Redesigning a minibinder against a bacterial CENP-V/GFA protein

The starting design was a 70-residue, three-helix minibinder, modelled against a bacterial CENP-V/GFA domain-containing protein.

Target sequence: MTQPELPWEGGCRCGQVRLKVSARPLLAMACHCTGCQRMSSSAYSLSIAIPSDGFEVTQGEPVIGGMRDEKLKHYFCPSCMSWMFTRLEGLDWFVNLRLTMLDDASWFTPFVETWTSEKLPWAATPAKHSYAALPAMEDFEVLTKEYMGQG

Starting binder: GDDEDEEEEEEFDRLHDEVVKMAKEAKKKGKGDLDTLIKIVGAGIYVIEMATHGVLERRQRRRLREAQRQ

Predicted starting complex, target first:
């Protein structure tokens, strides 16, 4: 599926928190781990890495929740508790956006899937790259470059 | 075990701090090219995935056990 013309808009389930994406994703992922299953109440979580210059919360005030840490922040709508995006503390280069927060997610195909060793038996994605656990850190650089080069 | 869990938590902390340091140095030197963006973001994605999988959960479980000891 071809990505729609930018910008993209999105928001939480209740509409209190809205967001805008004005840069193309750097990577598109599905994570099968049991932590993502619990946080998403789904077979896996879906995410896209967005350059920070192309990400904006346009309405409302997300709150920090989920599995809290000083170095990693998950952001939620304070009312409906949609899990919306994740940031690394101190790193303002990209945002990890939960894909289904976009108003139109129909174009999305995960490029990389991780932790298939923990997947529900019936779950599958058409991801081009599939890992039982995680790829090595240096492999994420290669995967990101490949994803962006596909256009 | 508990020692292996603590090593992973320390590795998460170390990798996070290293990625932040790399990003600050690249910004300070004016290195905003695409290859630098890809390198920093790729490393950041790895750190997010490491934490999301289980490092934070194991850290939380250990802290709860410690709080419950008297």
């Amino acid at each position: 599926m071809t990505q729609p013309e930018l910008p993209w808009e999105g928001g939480c389930r209740c509409g209190q928190v809205r967001l805008k994406v004005s840069a193309r994703p750097l990577l598109a992922m599905a994570c099968h781990c049991t932590g993502c299953q619990r946080m998403s109440s789904s077979a896996y979580s879906l995410s896209i890495a967005i350059p920070s210059d192309g990400f904006e919360v346009t309405q409302g005030e997300p709150v920090i929740g989920g599995m809290r840490d000083e170095k990693l922040k998950h952001y939620f709508c304070p009312s409906c508790m949609s899990w919306m995006f994740t940031r690394l503390e101190g790193l303002d280069w990209f945002v990890n956006l939960r894909l289904t927060m976009l108003d139109d997610a129909s174009w999305f195909t995960p490029f990389v899937e991780t932790w298939t060793s923990e997947k529900l038996p019936w779950a599958a994605t058409p991801a081009k790259h599939s890992y039982a656990a995680l790829p090595a850190m240096e492999d994420f650089e290669v995967l990101t470059k490949e994803y962006m080069g596909q256009g | 075990g508990d020692d292996e869990d603590e090593e992973e938590e320390e590795e998460f902390d170390r990798l996070h701090d290293e990625v932040v340091k790399m990003a600050k140095e690249a910004k300070k030197k004016g290195k905003g090219d695409l290859d630098t963006l890809i390198k920093i973001v790729g490393a950041g994605i790895y750190v997010i995935e490491m934490a999301t999988h289980g490092v934070l959960e194991r850290r939380q479980r250990r802290r709860l056990r410690e709080a419950q000891r008297q």

The binder's second helix lay across a largely hydrophobic target surface that included Leu88, Phe94 and Phe140. Its first helix ran beside the target loops carrying Lys71 and Trp93, and its third reached target Met67 and Asp69. All structures and outcomes here were computed, with a predicted interface score standing in for an experiment. Every replacement was made in the binder, and each candidate was compared with the current lead, initially the starting design.

The first candidate changed aspartate 17 to glutamate, alanine 43 to glutamate, tyrosine 46 to leucine and isoleucine 48 to phenylalanine. Asp17 had paired with target Lys71, Ala43 and Tyr46 had met target Met137, and Ile48 had rested against target Leu88 and Phe94. It was far inferior by the score. Phe48 reached more of the target, but Glu17 lost the salt bridge, Leu46 let go of target Ala136, and Glu43 sat near target Glu141, where like charges probably repelled.

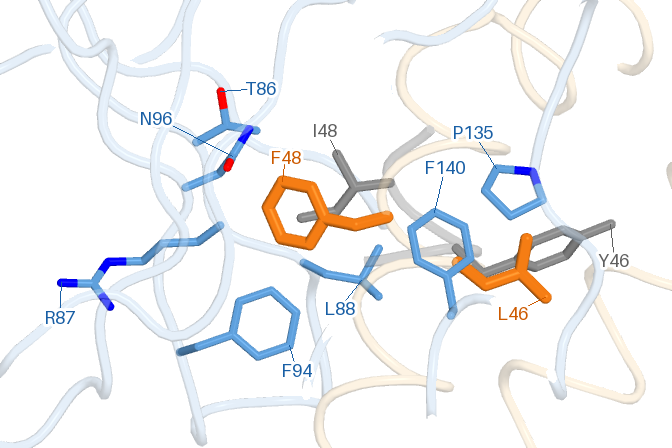
Isoleucine 48 to phenylalanine and tyrosine 46 to leucine near target Leu88, Phe94 and Phe140, with old side chains gray, new ones orange and target residues blue. The close-ups each come from a single predicted structure, whose polar contacts are dashed; the discussion ignores those that don't recur across predictions.

Next came alanine 23 to tyrosine, alanine 43 to tyrosine and histidine 53 to isoleucine. The alanines had touched target Trp93 and Met137 respectively, while His53 had hydrogen-bonded to target Glu118. The result was inferior. Tyr23 gained a hydrogen bond to target Asp92, but Ile53, lacking a polar group, gave up Glu118, which may have cost more.

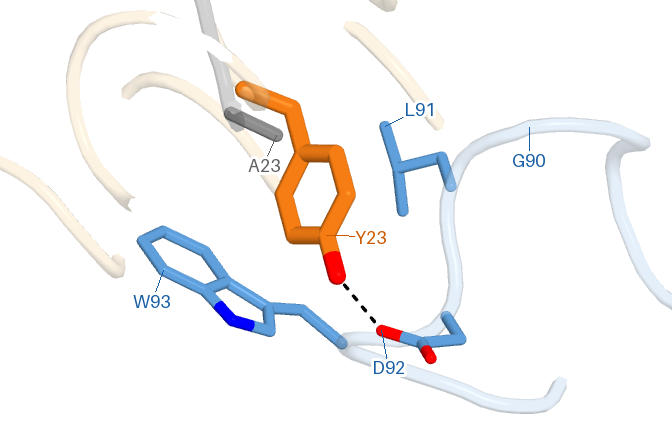
Alanine 23 to tyrosine beside target Gly90, Leu91, Asp92 and Trp93.

Alanine 23 to isoleucine was then combined with aspartate 35 to leucine, isoleucine 48 to valine and arginine 63 to proline. In the target, these positions had met Trp93, Lys145, the patch around Leu88 and, faintly, Glu70. The score ranked this candidate far inferior. The shorter Val48 no longer reached target Leu72 or Thr86, and the salt bridge to Lys145 vanished. Proline may also have disturbed the third helix.

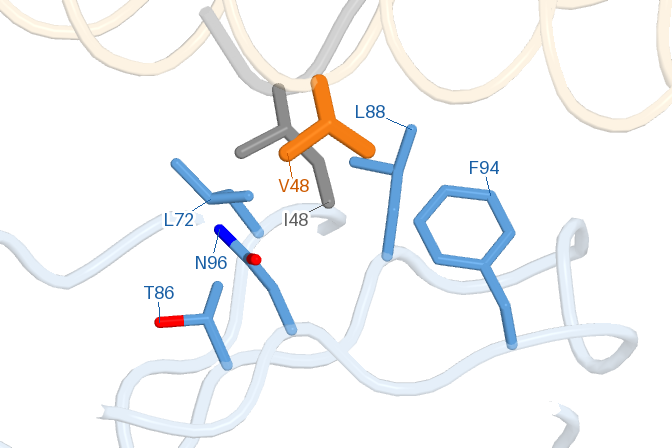
Isoleucine 48 to valine among target Leu72, Thr86, Leu88 and Phe94.

Another candidate took valine 19 to isoleucine, isoleucine 40 to methionine and leucine 56 to phenylalanine, at sites touching target Leu91, Trp93 and the Met67 loop respectively. It proved inferior. Met40 added target Leu91 and Phe56 added target Leu72, yet binder Asp17 lost target Lys71 and binder Ile48 lost target Leu88. The extra bulk may have shifted the helices.

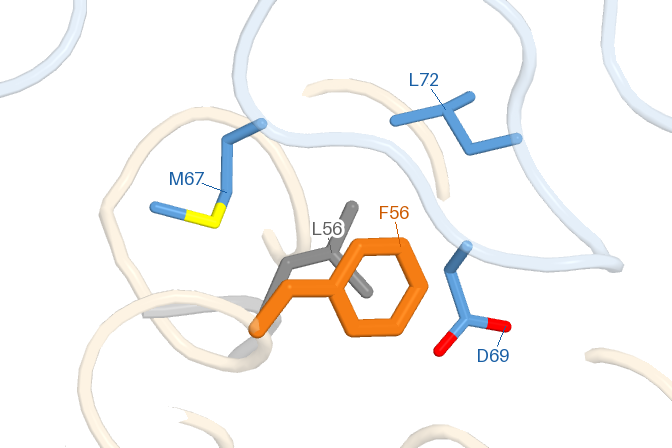
Leucine 56 to phenylalanine near target Met67, Asp69 and Leu72.

Leucine 37 to tryptophan, tyrosine 46 to tryptophan and methionine 50 to leucine followed. Leu37 had leaned on target Trp93, Tyr46 had spanned target Leu134, Ala136, Met137 and Phe140, and Met50 had grazed Leu134. This set was inferior too. Trp37 reached target Leu26 and Pro51, and Leu50 settled against Leu134. Trp46 hydrogen-bonded to the target's Pro135 backbone but left Leu134 and Ala136, suggesting a poorer fit than tyrosine's.

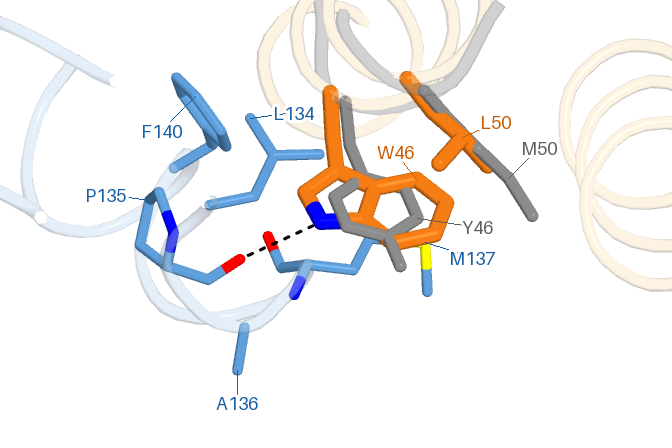
Tyrosine 46 to tryptophan and methionine 50 to leucine beside target Leu134, Pro135, Met137 and Phe140.

The sixth candidate carried leucine 15 to phenylalanine, leucine 34 to phenylalanine, alanine 43 to leucine and alanine 51 to glutamine. Leu15 and Ala43 had shared target Met137, while Leu34 and Ala51 had skimmed target Met148 and Leu72. By the score it was far inferior. Each larger residue contacted the same partner, but binder Ile38 lost Met148 and binder His53 lost target Cys33, perhaps through crowding.

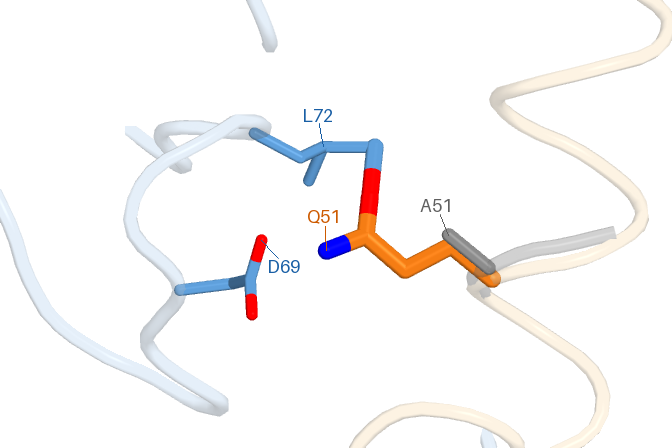
Alanine 51 to glutamine near target Asp69 and Leu72.

Valine 19 to alanine came with valine 41 to glutamate and glycine 42 to isoleucine. Val19 had touched target Leu91, Val41 had nestled against target Leu26 and Phe94, and Gly42 had lightly faced the target helix carrying Phe140. The outcome was far inferior. Ala19 kept its partner, but Glu41 put a charge against hydrophobic side chains, probably at a cost. Ile42 pressed into target Phe140, Glu141 and Thr144, where room seemed scarce.

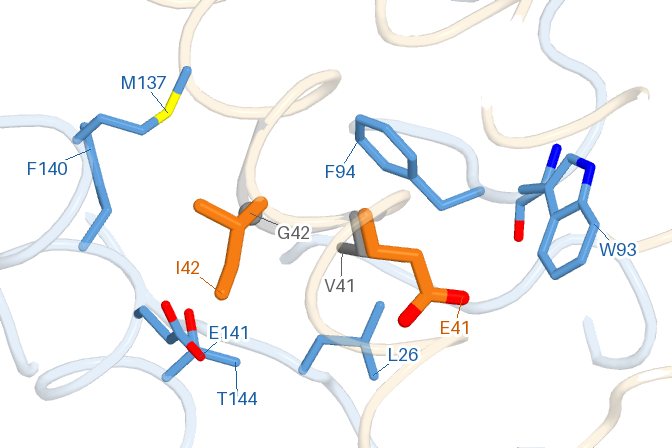
Glycine 42 to isoleucine and valine 41 to glutamate near target Leu26, Phe94, Phe140 and Thr144.

The next replacements were histidine 16 to tyrosine, valine 20 to alanine, lysine 27 to tyrosine and tyrosine 46 to histidine. The old residues had met the target at Lys71 and Leu88, at Gly90, faintly at Asp92, and around Met137, in that order. The candidate scored as far inferior. Tyr16 preserved histidine's contacts, but Ala20 lost Gly90. His46 formed hydrogen bonds to the target backbone while leaving Leu134, so polar bonds apparently did not make up for lost packing.

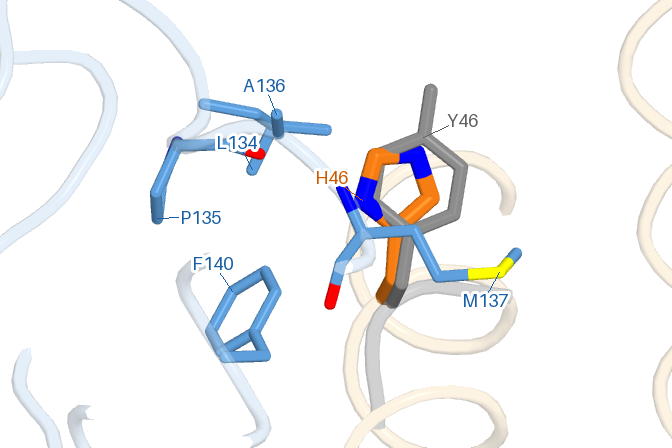
Tyrosine 46 to histidine beside target Leu134, Pro135, Met137 and Phe140.

Lysine 39 to tyrosine, glycine 44 to proline and glutamate 49 to glutamine all fell in the second helix. Lys39 had touched target Glu141, Gly44 had brushed target Leu88, Leu91 and Phe94, and Glu49 had lain against target Met29 and Leu134. This combination was far inferior, and the model could not place the binder reliably. Proline was the likeliest culprit, since it breaks a helix's backbone hydrogen bonding.

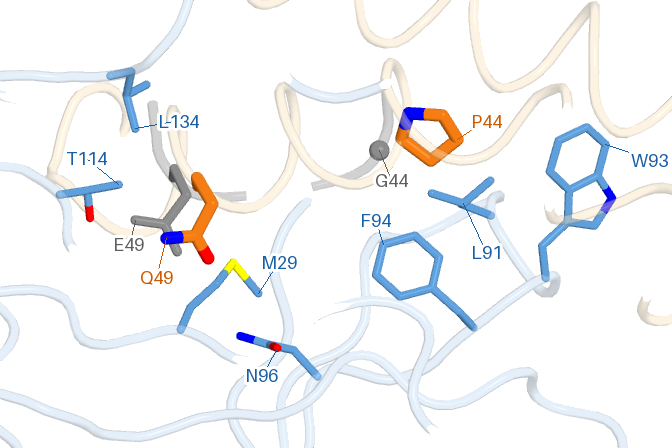
Glutamate 49 to glutamine and glycine 44 to proline, with target Met29, Leu91, Phe94 and Leu134.

The tenth candidate joined phenylalanine 12 to histidine, valine 19 to leucine and isoleucine 48 to valine. These had contacted target Lys71, Leu91 and the Leu88 patch respectively. It came out inferior. Leu19 kept Leu91, but His12 had no stable partner, binder Asp13 lost its salt bridge to Lys71, and Val48 again fell short of target Thr86. Thinner packing at both sites was a plausible cause.

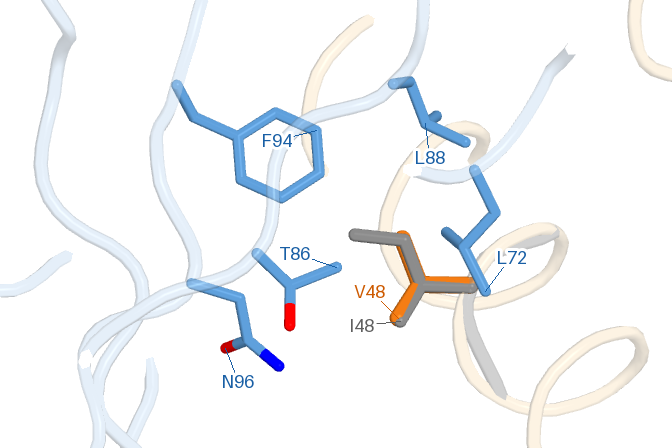
Isoleucine 48 to valine with target Leu72, Thr86, Leu88 and Phe94.

Glutamate 8 to alanine, alanine 23 to glycine and aspartate 35 to lysine came next. Glu8 had no lasting target contact, Ala23 had touched target Trp93, and Asp35 had paired with target Lys145. The score was essentially level, and the current lead stayed. Gly23 hydrogen-bonded to Trp93 through its backbone, while Lys35 found no partner. Either the lost salt bridge mattered little or gains elsewhere offset it.

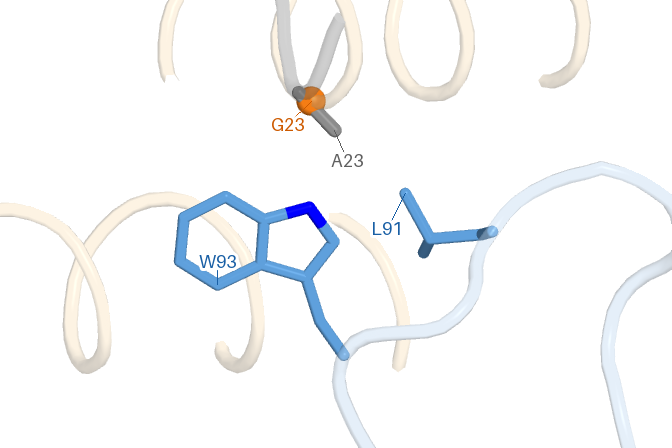
Alanine 23 to glycine beside target Leu91 and Trp93.

Valine 20 to leucine, lysine 31 to arginine and valine 41 to isoleucine were conservative replacements. Val20 had met target Gly90, Lys31 had grazed target Trp93, and Val41 had touched target Leu26 and Phe94. Together they were inferior. Leu20 added target Leu91 and Ile41 added Trp93, but Arg31 made no stable contact, binder Thr36 left Trp93 and binder Asp17 lost target Lys71. Even small enlargements may have unsettled the fit.

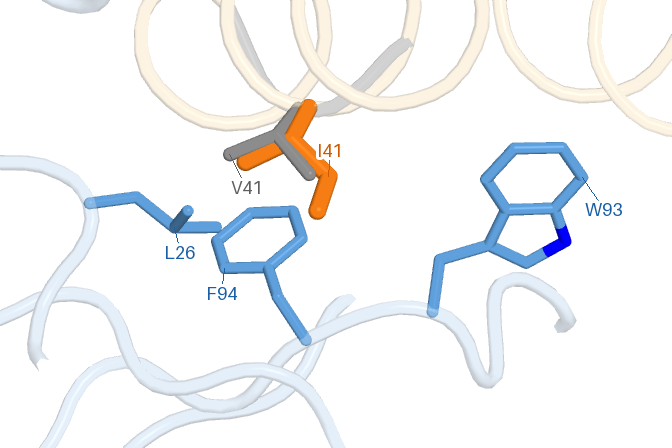
Valine 41 to isoleucine near target Leu26, Trp93 and Phe94.

Then came valine 20 to tyrosine, threonine 36 to tyrosine, valine 41 to leucine and histidine 53 to isoleucine, at sites contacting target Gly90, Trp93, Phe94 and Glu118 respectively. The candidate was far inferior by the score. No dependable binding arrangement emerged, so contacts could not explain it, though bulk near the Trp93 loop and the removal of histidine were both suspects.

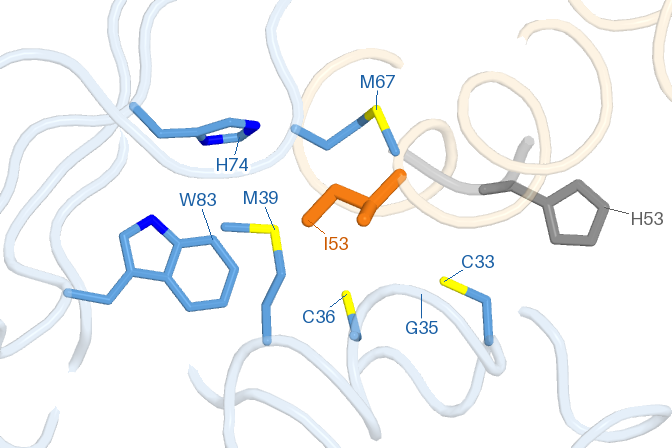
Histidine 53 to isoleucine, with target Cys33, Cys36, His74 and Trp83.

The following candidate changed histidine 16 to arginine, glycine 44 to phenylalanine, threonine 52 to tyrosine and leucine 56 to tryptophan. His16 had touched target Lys71 and Leu88 and bonded to the Glu89 backbone. Gly44 and Thr52 had skimmed target Phe94 and His74 respectively, and Leu56 had met target Met67 and Asp69. It ranked as inferior. Phe44 made broad contact, and Tyr52 hydrogen-bonded to target His74, Thr86 and Arg98. However, Arg16 kept only Lys71 and Trp56 only Met67, losses that may have outweighed the gains.

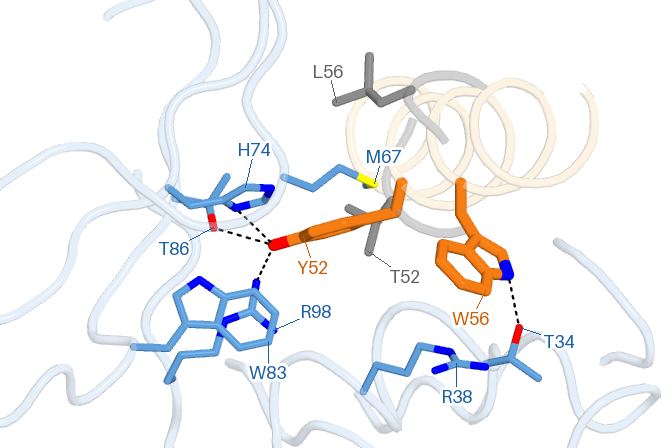
Threonine 52 to tyrosine and leucine 56 to tryptophan near target Met67, His74, Thr86 and Arg98.

Phenylalanine 12 to leucine was tried with aspartate 13 to proline and glycine 42 to phenylalanine. Phe12 and Asp13 had both held target Lys71, and Gly42 had faced target Phe140 and Thr144. The score judged this far inferior, and the binder's placement was uncertain. Proline could have kinked the first helix, and an aromatic ring probably had no room at position 42.

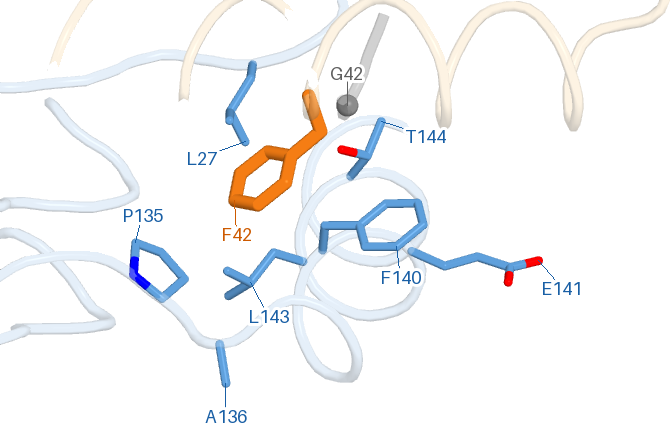
Glycine 42 to phenylalanine, with target Leu27, Phe140, Glu141 and Thr144.

The sixteenth candidate combined alanine 23 to glycine, lysine 27 to arginine, leucine 37 to arginine and alanine 51 to glycine. Ala23 and Leu37 had rested on target Trp93, while Lys27 and Ala51 had brushed target Asp92 and Leu72. It was superior by the score and became the current lead, carrying all four replacements forward. Arg27 formed a salt bridge with Asp92, both arginines lay against Trp93, and binder Thr52 settled onto target His74. Arginine's flat, charged tip suits an aromatic ring beside an acid, and the glycines may have made room, though no replacement was tested alone.

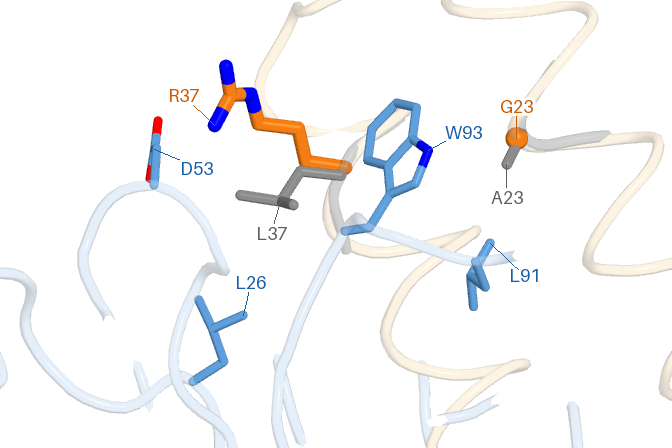
Leucine 37 to arginine and alanine 23 to glycine near target Leu26, Asp53, Leu91 and Trp93.

On that background came glutamate 7 to alanine, glycine 42 to leucine and glutamate 49 to glutamine. Glu7 had no stable partner, Gly42 had skimmed the target's Phe140 helix, and Glu49 had touched target Met29 and Leu134. This was inferior to the current lead. Gln49 kept only Met29. Leu42 met target Phe140, Glu141 and Thr144, while binder Ile38 lost Glu141, Thr144 and Lys145, as though leucine had wedged the helices apart.

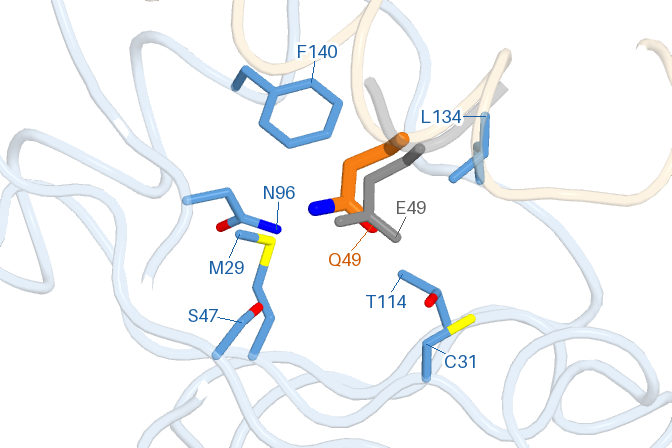
Glutamate 49 to glutamine near target Met29, Thr114 and Leu134.

Glycine 32 to threonine, glutamate 49 to glutamine and threonine 52 to valine followed. Gly32, in a loop, had no lasting contact, Glu49 had met target Met29 and Leu134, and Thr52 had leaned on target His74. The score was about unchanged, so none was adopted. Thr32 grazed target Trp93, and Gln49 kept both partners and hydrogen-bonded to target Thr114. Val52 loosened from His74, possibly cancelling any benefit.

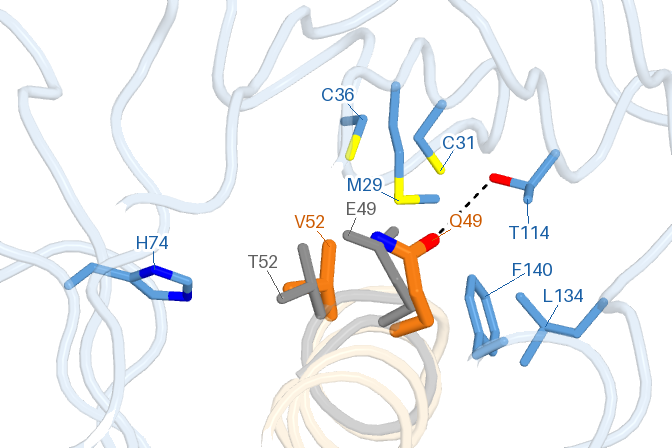
Glutamate 49 to glutamine and threonine 52 to valine with target Met29, His74, Thr114 and Leu134.

Glycine 32 to threonine and glutamate 49 to glutamine were also tried with glutamine 60 to histidine. Gln60 had touched target Met67 and hydrogen-bonded to the target's Arg68 backbone. This candidate was superior, and all three replacements were kept. Thr32 again grazed target Trp93, Gln49 held target Leu134, and His60 kept Met67 without the hydrogen bond. Binder Arg63 paired with target Glu70, but it had done so in the previous candidate too, so the contacts did not fully explain the gain. A neutral residue may suit the hydrophobic neighbours of position 49, and keeping Thr52 or adding His60 may have tipped the balance.

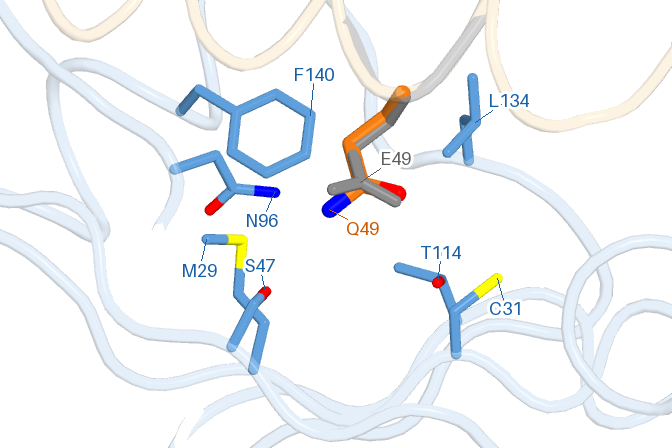
Glutamate 49 to glutamine beside target Met29, Leu134 and Phe140.

That candidate was the best overall, superior to the start by the score and with a confidently predicted interface. It differed from the start at Gly23, Arg27, Thr32, Arg37, Gln49, Gly51 and His60.

Final binder: GDDEDEEEEEEFDRLHDEVVKMGKEARKKGKTDLDTRIKIVGAGIYVIQMGTHGVLERRHRRRLREAQRQ

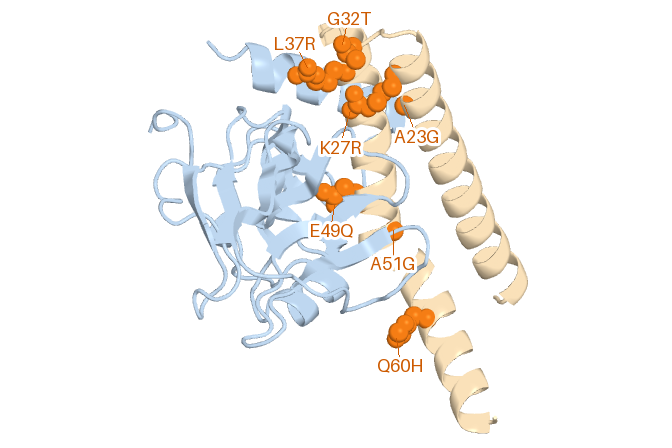
The final complex, with the target pale blue, the binder pale orange and side chains that differ from the start as orange spheres.

Because replacements always came in groups, the lessons for single positions remained inferences. The predictions favored a closely fitted hydrophobic second helix, with binder Ile38, Val41, Ile45, Tyr46 and Ile48 covering target Leu26, Leu88, Phe94, Met137, Phe140 and Met148. They favored small residues at binder positions 23, 42, 43, 44 and 51, and arginines at 27 and 37 around target Asp92 and Trp93. At the edges, the best design kept binder Phe12, Asp13, His16 and Asp17 around target Lys71, binder Thr52 against target His74, and binder His53 bonded to target Glu118, while binder Arg59 and Arg63 met the acidic loop at target Asp69 and Glu70. The predictions disfavored prolines within helices, glutamate at binder positions 41 and 43, and bulk at the tight sites, where new contacts often came with the loss of established ones.